# Fitting a nanobody to a halobacterial DUF5615 protein

A protein surface rich in aspartate and glutamate holds water tightly. To settle there, a binder must repay the cost of displacing that water with hydrogen bonds, paired charges or buried nonpolar surface. Our target, a DUF5615 domain-containing protein from Halobacteria, poses this problem to a nanobody of 119 residues.

Target sequence: MEYRILVDENTSPRVAESLRGKGYAAEHVHDVLEEGVDDETIAATAREQGYTVLTHDSDFLDPEKRGSIPVVYYGDDTMDTYEIADRVDELITWIPDPRDLPPVTNLSEWK

Starting nanobody: EVQLVESGGGLVQPGRSLTLSCAASGFDFREYIMGWYRQAPGKQRELVAAIRDDGTLYADSVKGRFTISRDNAKNSIYLQMNSLRPEDTALYYCARVRRDNARSYDRYWGQGTQVTVSS

Modelled complex:
Amino acid sequence: MEYRILVDENTSPRVAESLRGKGYAAEHVHDVLEEGVDDETIAATAREQGYTVLTHDSDFLDPEKRGSIPVVYYGDDTMDTYEIADRVDELITWIPDPRDLPPVTNLSEWK
Amino acid sequence: EVQLVESGGGLVQPGRSLTLSCAASGFDFREYIMGWYRQAPGKQRELVAAIRDDGTLYADSVKGRFTISRDNAKNSIYLQMNSLRPEDTALYYCARVRRDNARSYDRYWGQGTQVTVSS
């Protein structure tokens, strides 16, 4: 099973573009869902479509909000598009099957 | 044909150590990321440790206690498990995770070796 990455609304669409440039299936939430949808809708879509959610939103760290979807989280506001994409690339290099991801992966631990 | 043969499992008391071994054959061992996974009854399989030429990766639950290593001359990987806890009880699998520098993976599992940590 290969990664399908959904970049949430508080992360730049350029992150999705950078991930696609690296050869990954990546979409920004505004390209696949209507604006203003809530976190529950994002989580439901990710579960239904098999997305791994890339997010800056700490609400997704709550098991009740994320449910069973795998979440890749970054908390550092200073991390630019290239750094985010590079860390996701490193994560996937080590964990090539998204079914092996823990429920939450913190990008601060990936360099 | 690919073969991964795990050994070294057993019953040990908490706080003790074990070394798991995996002998690989049938593929170009040096070109692959290799790893150890484990599965406890009723739980999902989880990554324990992985190794490539230039690095290692550990699950948070085993950092500081477990050490993965590889010997390319013997086509083998090892898992040194120290300070074992009852929650480490699981069937441990050697895995060929994927060819380094490839996008697609072609993961292969061994048969597993049982580790039971109990007083």
């Amino acid at each position: 099973m290969e990664y399908r990455i959904l970049v949430d609304e508080n992360t730049s669409p350029r992150v999705a573009e950078s991930l696609r440039g690296k050869g990954y299936a990546a979409e920004h939430v505004h390209d696949v869902l209507e604006e203003g949808v809530d976190d529950e809708t994002i989580a439901a879509t990710a579960r239904e479509q098999g997305y791994t959610v890339l997010t800056h939103d700490s609400d997704f760290l709550d098991p009740e909000k994320r449910g069973s979807i795998p979440v890749v989280y970054y908390g550092d506001d200073t991390m630019d598009t290239y750094e985010i994409a590079d860390r996701v690339d490193e994560l996937i290099t080590w964990i090539p099957d998204p079914r092996d991801l823990p429920p939450v992966t913190n990008l601060s631990e990936w360099k | 044909e690919v073969q991964l043969v795990e050994s070294g499992g057993g019953l040990v008391q908490p706080g003790r150590s074990l070394t798991l071994s995996c002998a690989a054959s049938g593929f170009d061992f040096r070109e692959y990321i290799m790893g150890w996974y484990r599965q406890a009854p009723g739980k999902q399989r989880e990554l324990v440790a992985a190794i490539r030429d230039d690095g290692t990766l550990y699950a948070d639950s085993v950092k500081g206690r477990f050490t993965i290593s590889r010997d390319n001359a013997k086509n083998s990987i090892y898992l040194q498990m120290n300070s074992l806890r009852p929650e480490d009880t699981a069937l441990y699998y050697c895995a060929r995770v994927r060819r380094d520098n490839a996008r697609s993976y072609d993961r292969y599992w061994g048969q597993g070796t049982q580790v039971t940590v109990s007083s």

Every structure and binding outcome here comes from prediction, and none has been measured. Residues are numbered sequentially along each chain, without an antibody numbering scheme, and CDR1 to CDR3 are the nanobody's variable loops. Each variant is made from, and compared with, the best design so far, called the incumbent. The first incumbent is the starting nanobody, which cannot be placed reliably on the target.

## Arginine in place of Tyr105

Following substitution of arginine for Tyr105 in CDR3, the nanobody is predicted to bind more weakly. An aromatic ring gives way to a flexible, positively charged chain, which might seem suited to an acidic target. Neither design docks reliably, so no contact explains the loss. Tyrosine stays.

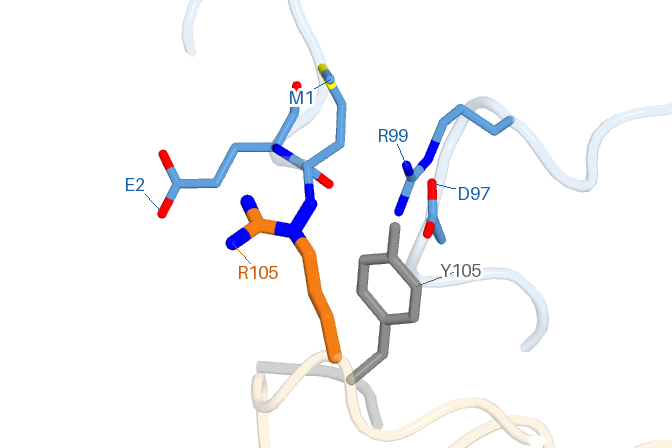
Arginine (orange) in place of binder Tyr105 (gray), with target Met1, Glu2, Asp97 and Arg99 (blue) and the old binder laid onto the new pose. Each close-up shows one of several predicted models, with close polar atoms joined by dashes; the description keeps to bonds found in a majority of the models.

## Lysine in place of Tyr105

With lysine in place of Tyr105, the modelled binder grips the target worse. Its position remains uncertain, but two unfavorable cationic replacements suggest that the tyrosine offers something that positive charge cannot supply. The incumbent is unchanged.

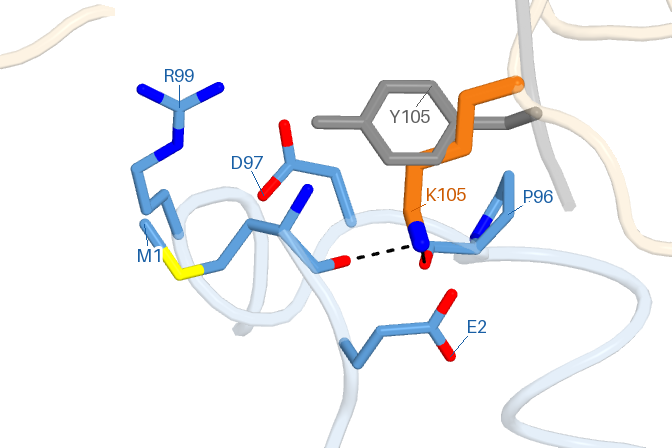
Lysine in place of binder Tyr105, with target Met1, Glu2, Pro96, Asp97 and Arg99.

## Valine in place of Ile33

The variant with valine in place of Ile33 in CDR1, modelled in complex with the target, is seemingly a weaker binder. Valine keeps the branched shape but has one carbon fewer. Lost nonpolar surface is a possible cause, though there is no dependable complex in which to check. Isoleucine is retained.

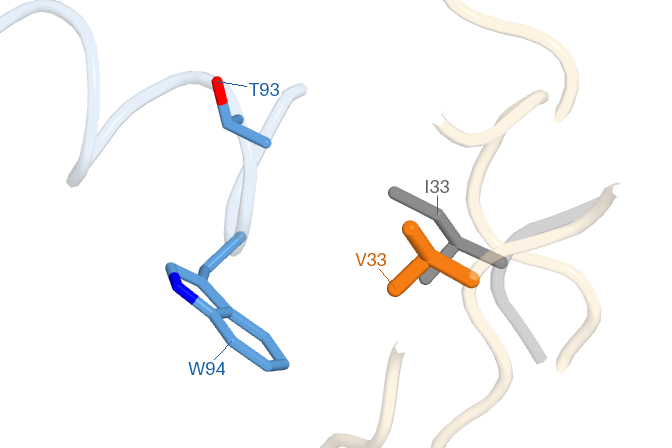
Valine in place of binder Ile33, with target Thr93 and Trp94.

## Proline in place of Arg98

Think of proline in place of Arg98 as neutral for predicted binding. This CDR3 substitution removes a charge and restricts the backbone, yet the nanobody still finds no definite seat on the target. It is not carried forward.

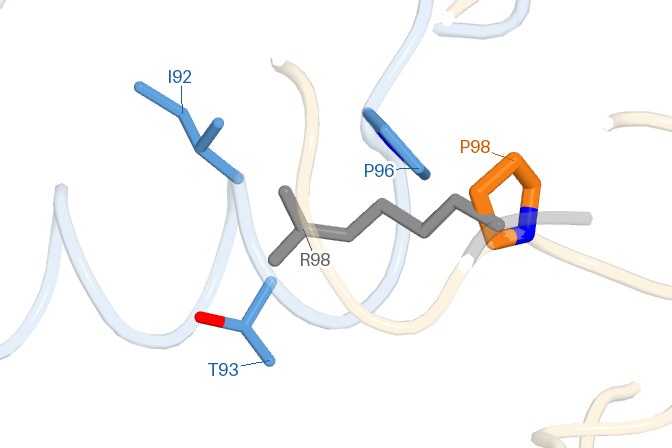
Proline in place of binder Arg98, with target Ile92, Thr93 and Pro96.

## Tryptophan in place of Gly55

Following substitution of tryptophan for Gly55 in CDR2, the nanobody is expected to bind more weakly. The smallest residue becomes the largest, and its rigid double ring may be hard to accommodate. Without a trustworthy pose, that remains conjecture. The incumbent stands.

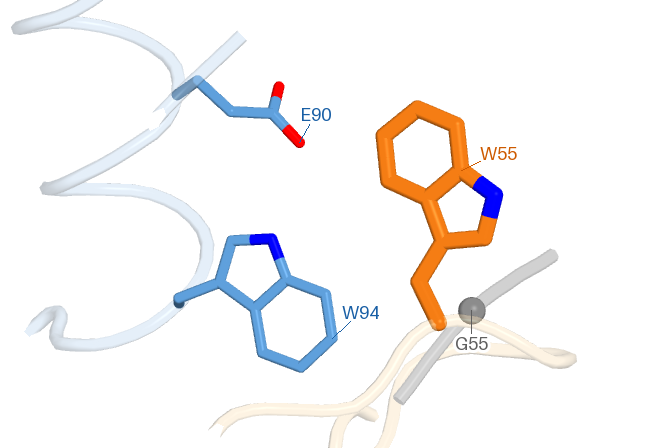
Tryptophan in place of binder Gly55, with target Glu90 and Trp94.

## Leucine in place of Arg98

With leucine in place of Arg98, the binder's predicted grip is about the same, and its placement is still unresolved. Leucine and proline both remove the charge without evident cost, suggesting that it contributes little at this stage. Arginine remains.

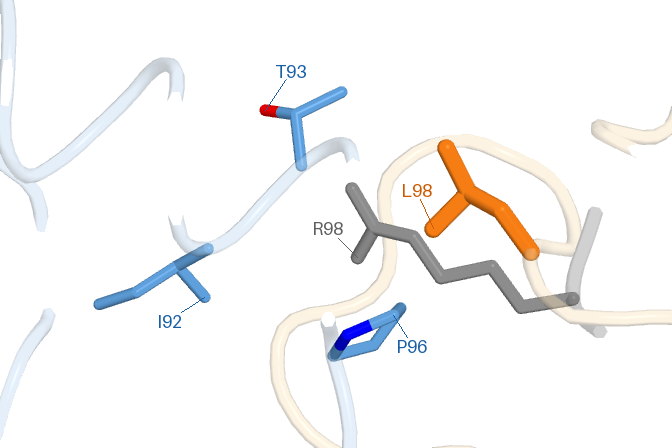
Leucine in place of binder Arg98, with target Ile92, Thr93 and Pro96.

## Leucine in place of Gly55

Modelled with the target, the variant with leucine in place of Gly55 appears to be a stronger binder. The nanobody now takes a well-defined position, with its Leu55 resting against target Trp94.

Covering a tryptophan ring with an aliphatic side chain shields both from water. A reasonable inference is that glycine offers too little surface here and tryptophan too much rigid bulk, while leucine fits. This variant becomes the incumbent.

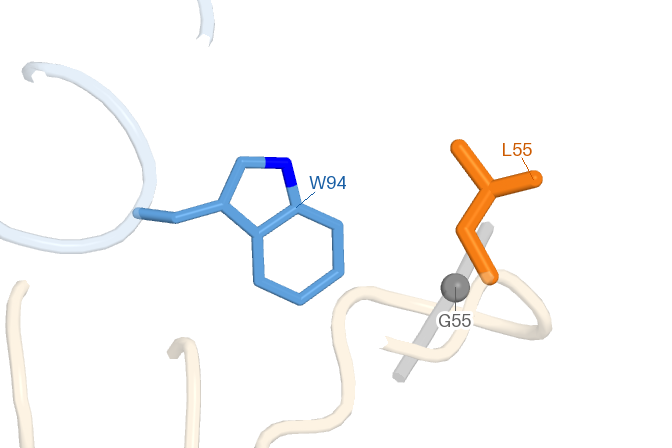
Leucine in place of binder Gly55, with target Trp94.

## Tyrosine in place of Arg107

Regard tyrosine in place of Arg107, in CDR3, as a neutral substitution for computed binding. The arginine lies against target Asp97 and forms salt bridges with target Asp97 and Asp100, but it also sits near the like charge of target Arg99.

Tyrosine instead contacts target Pro96 and Asp97 and hydrogen-bonds to target Asp100, which gains a salt bridge from binder Arg45. The gains and losses seem to cancel, and the incumbent keeps Arg107.

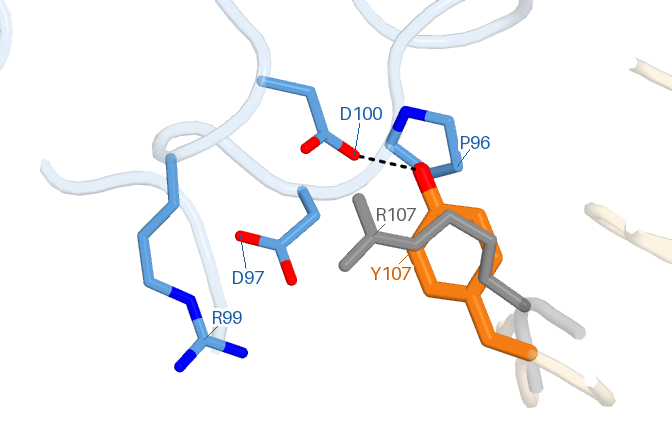
Tyrosine in place of binder Arg107, with target Pro96, Asp97, Arg99 and Asp100.

## Valine in place of Arg52

Following substitution of valine for Arg52 in CDR2, predicted binding is far weaker. The arginine does two jobs, pairing its charge with target Glu90 and leaning on target Trp94. Valine is uncharged and probably too short to reach the ring, and the variant no longer docks reliably. This substitution alone cannot tell us which job matters more. Arginine stays.

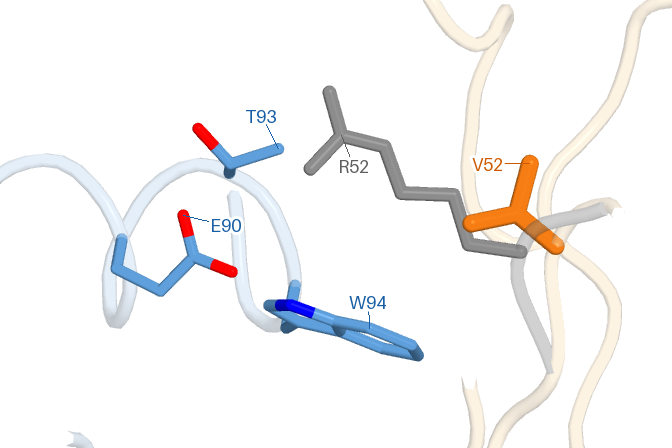
Valine in place of binder Arg52, laid onto the earlier design's pose, with target Glu90, Thr93 and Trp94.

## Serine in place of Arg107

With serine in place of Arg107, the binder is predicted to grip about as well as before. Serine gives up both salt bridges and makes no lasting contact with the target. Elsewhere, binder Arg45 again pairs with target Asp100, and binder Tyr105 gains a hydrogen bond to the backbone of target Pro96.

The bridges from binder Arg107 thus look dispensable, perhaps because other residues compensate and the repulsion from target Arg99 disappears. The incumbent is unchanged.

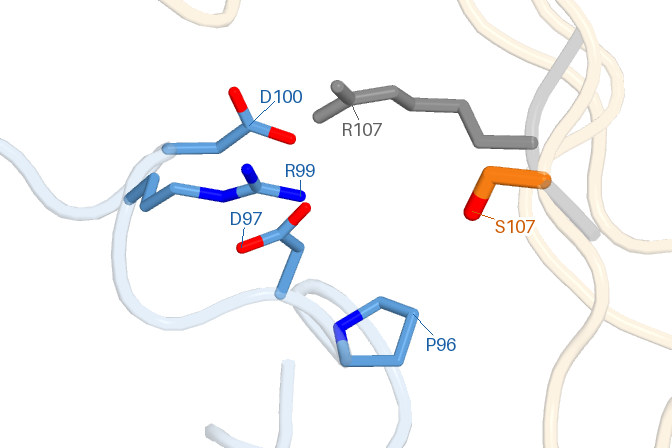
Serine in place of binder Arg107, with target Pro96, Asp97, Arg99 and Asp100.

## Tryptophan in place of Val97

The variant with tryptophan in place of Val97 in CDR3 is, as modelled, a far stronger binder. Valine touches target Pro96. Tryptophan keeps that contact and adds a hydrogen bond to the backbone of target Thr93. Its indole plausibly suits the spot because it combines a flat face for the proline ring with an NH donor for a backbone carbonyl.

The whole nanobody also shifts. In its framework, Gln44 now lies against target Arg99 and hydrogen-bonds to it, and the backbone of Leu47 hydrogen-bonds to target Asp100. Binder Tyr37 leaves target Asp100, binder Arg98 loses a hydrogen bond to the backbone of target Ile92, and binder Asp60 escapes the like charge of target Glu109. The gain may therefore reflect the new seating as well as the local contact. This variant becomes the incumbent.

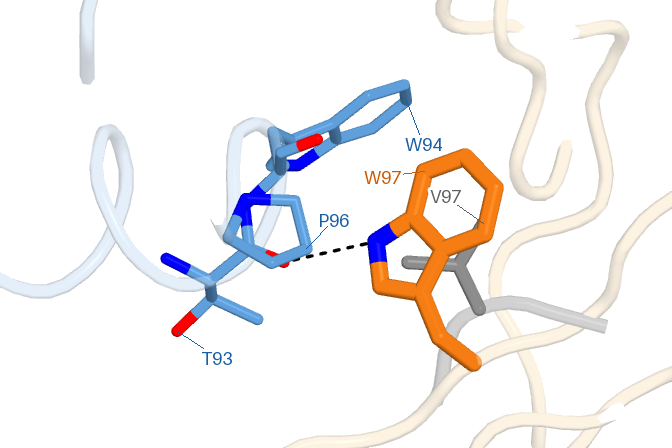
Tryptophan in place of binder Val97, with target Thr93, Trp94 and Pro96 and the old binder laid onto the new pose.

## Tyrosine in place of Asp100

Think of tyrosine in place of the binder's Asp100 as making no real difference to predicted binding. Neither side chain at this CDR3 position holds a contact with the target, which probably explains why so large a chemical change matters so little. Aspartate is kept.

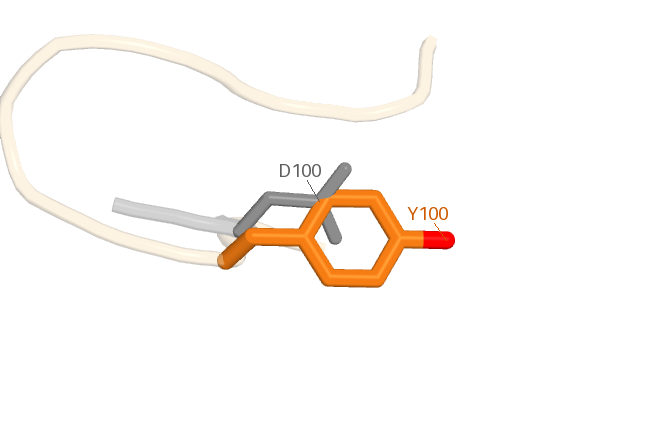
Tyrosine in place of binder Asp100, with no target residue near enough to be drawn.

## Lysine in place of Arg99

Following substitution of lysine for the binder's Arg99 in CDR3, the nanobody is predicted to bind more strongly. Arginine forms a salt bridge with target Asp89, hydrogen-bonds to target Tyr24 and Thr93, and rests against that threonine.

Lysine preserves all of these and adds a hydrogen bond to the backbone of target Asp89. Its compact ammonium group may fit this cluster of oxygens better than arginine's broad guanidinium does. The new incumbent carries Leu55, Trp97 and Lys99.

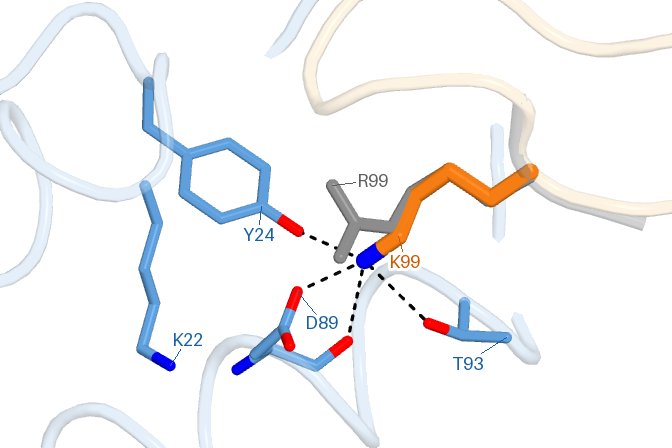
Lysine in place of binder Arg99, with target Lys22, Tyr24, Asp89 and Thr93.

## Serine in place of Tyr105

With serine in place of Tyr105, the computed grip is worse. In the incumbent, this tyrosine lies against target Pro96 and hydrogen-bonds to the backbone of target Ile92. Serine also has a hydroxyl, but keeps neither contact.

The losses spread: binder Ile33 parts from target Trp94, and binder Lys99 loses its hydrogen bonds to target Tyr24 and the backbone of target Asp89. The ring seems to brace the wider interface, a reading consistent with the earlier arginine and lysine variants. Tyrosine stays.

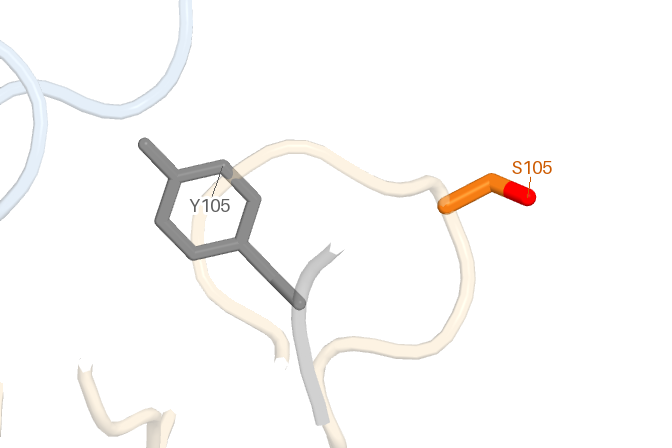
Serine in place of binder Tyr105, with the old binder laid onto the new pose and no target residue near enough to be drawn.

## Leucine in place of Arg52

The variant with leucine in place of Arg52, modelled on the target, seems no different as a binder. Leucine loses the salt bridge to target Glu90 but stays in contact with target Trp94.

Set beside the valine result, this suggests that reaching the ring matters more than carrying a charge. The comparison is imperfect, because the binder has since gained Trp97 and Lys99, which may make it more tolerant. The incumbent retains arginine.

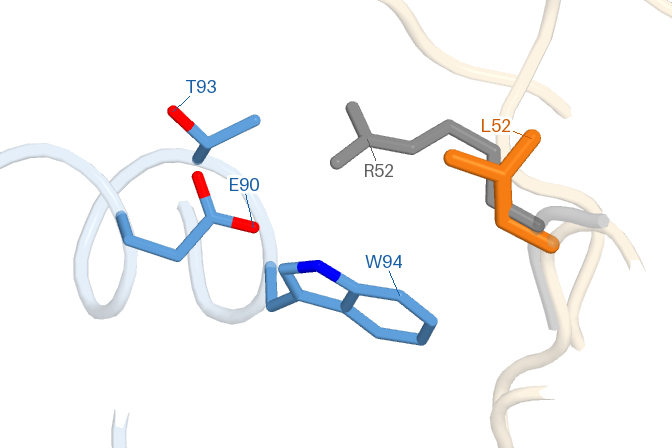
Leucine in place of binder Arg52, with target Glu90, Thr93 and Trp94.

## Leucine in place of Trp97

Consider leucine in place of Trp97 a large downgrade to predicted binding. Leucine has neither a flat face for target Pro96 nor a side-chain donor for the backbone of target Thr93, and the nanobody loses its defined position. Valine lacked both features yet supported a pose earlier, so these contacts do not explain the whole loss. Tryptophan is retained.

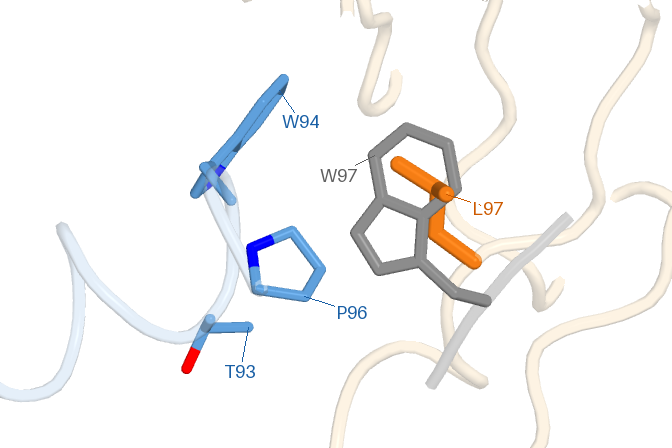
Leucine in place of binder Trp97, laid onto the earlier design's pose, with target Thr93, Trp94 and Pro96.

## Leu55, Trp97 and Lys99 together

The best design overall has leucine in place of Gly55, tryptophan in place of Val97 and lysine in place of Arg99. It is predicted to bind far better than the starting nanobody, and its interface is modelled with confidence.

Final nanobody: EVQLVESGGGLVQPGRSLTLSCAASGFDFREYIMGWYRQAPGKQRELVAAIRDDLTLYADSVKGRFTISRDNAKNSIYLQMNSLRPEDTALYYCARWRKDNARSYDRYWGQGTQVTVSS

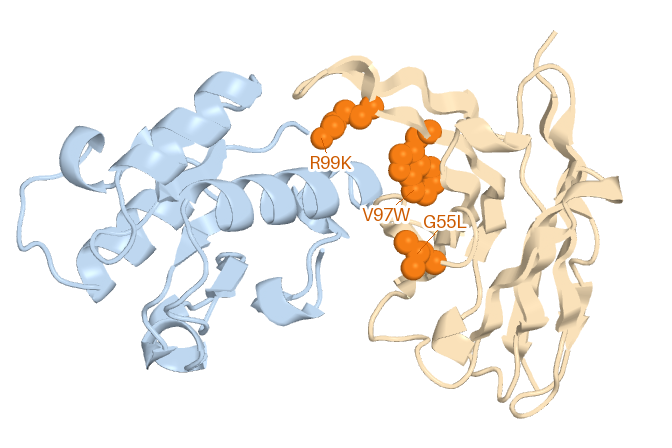
The final complex, with the target pale blue, the binder pale orange and its substituted Leu55, Trp97 and Lys99 side chains as orange spheres.

The predictions favor a binder that surrounds the end of the target helix bearing Thr93 and Trp94, together with the nearby Pro96. Binder Ile33, Ala50, Arg52, Leu55 and Leu57 gather around target Trp94. Here the models prefer a medium-sized aliphatic residue at position 55 and, apparently, enough length at 52 to reach the ring.

Around target Pro96, they favor aromatic side chains that can also hydrogen-bond to the target's backbone, as binder Trp97 and Tyr105 do. Positive charge seems most useful where it fits closely, as with binder Lys99 beside target Asp89 and Tyr24. Binder Ala102 and Arg103 extend the interface over target Gly23 to Ala25, while framework Gln44 and Leu47 hold target Arg99 and Asp100.

Binder positions 98, 100 and 107 tolerate the substitutions tried but gain nothing from them. The predictions argue against shortening binder position 33 or 52 to valine, placing tryptophan at 55, or giving up either aromatic ring at 97 and 105.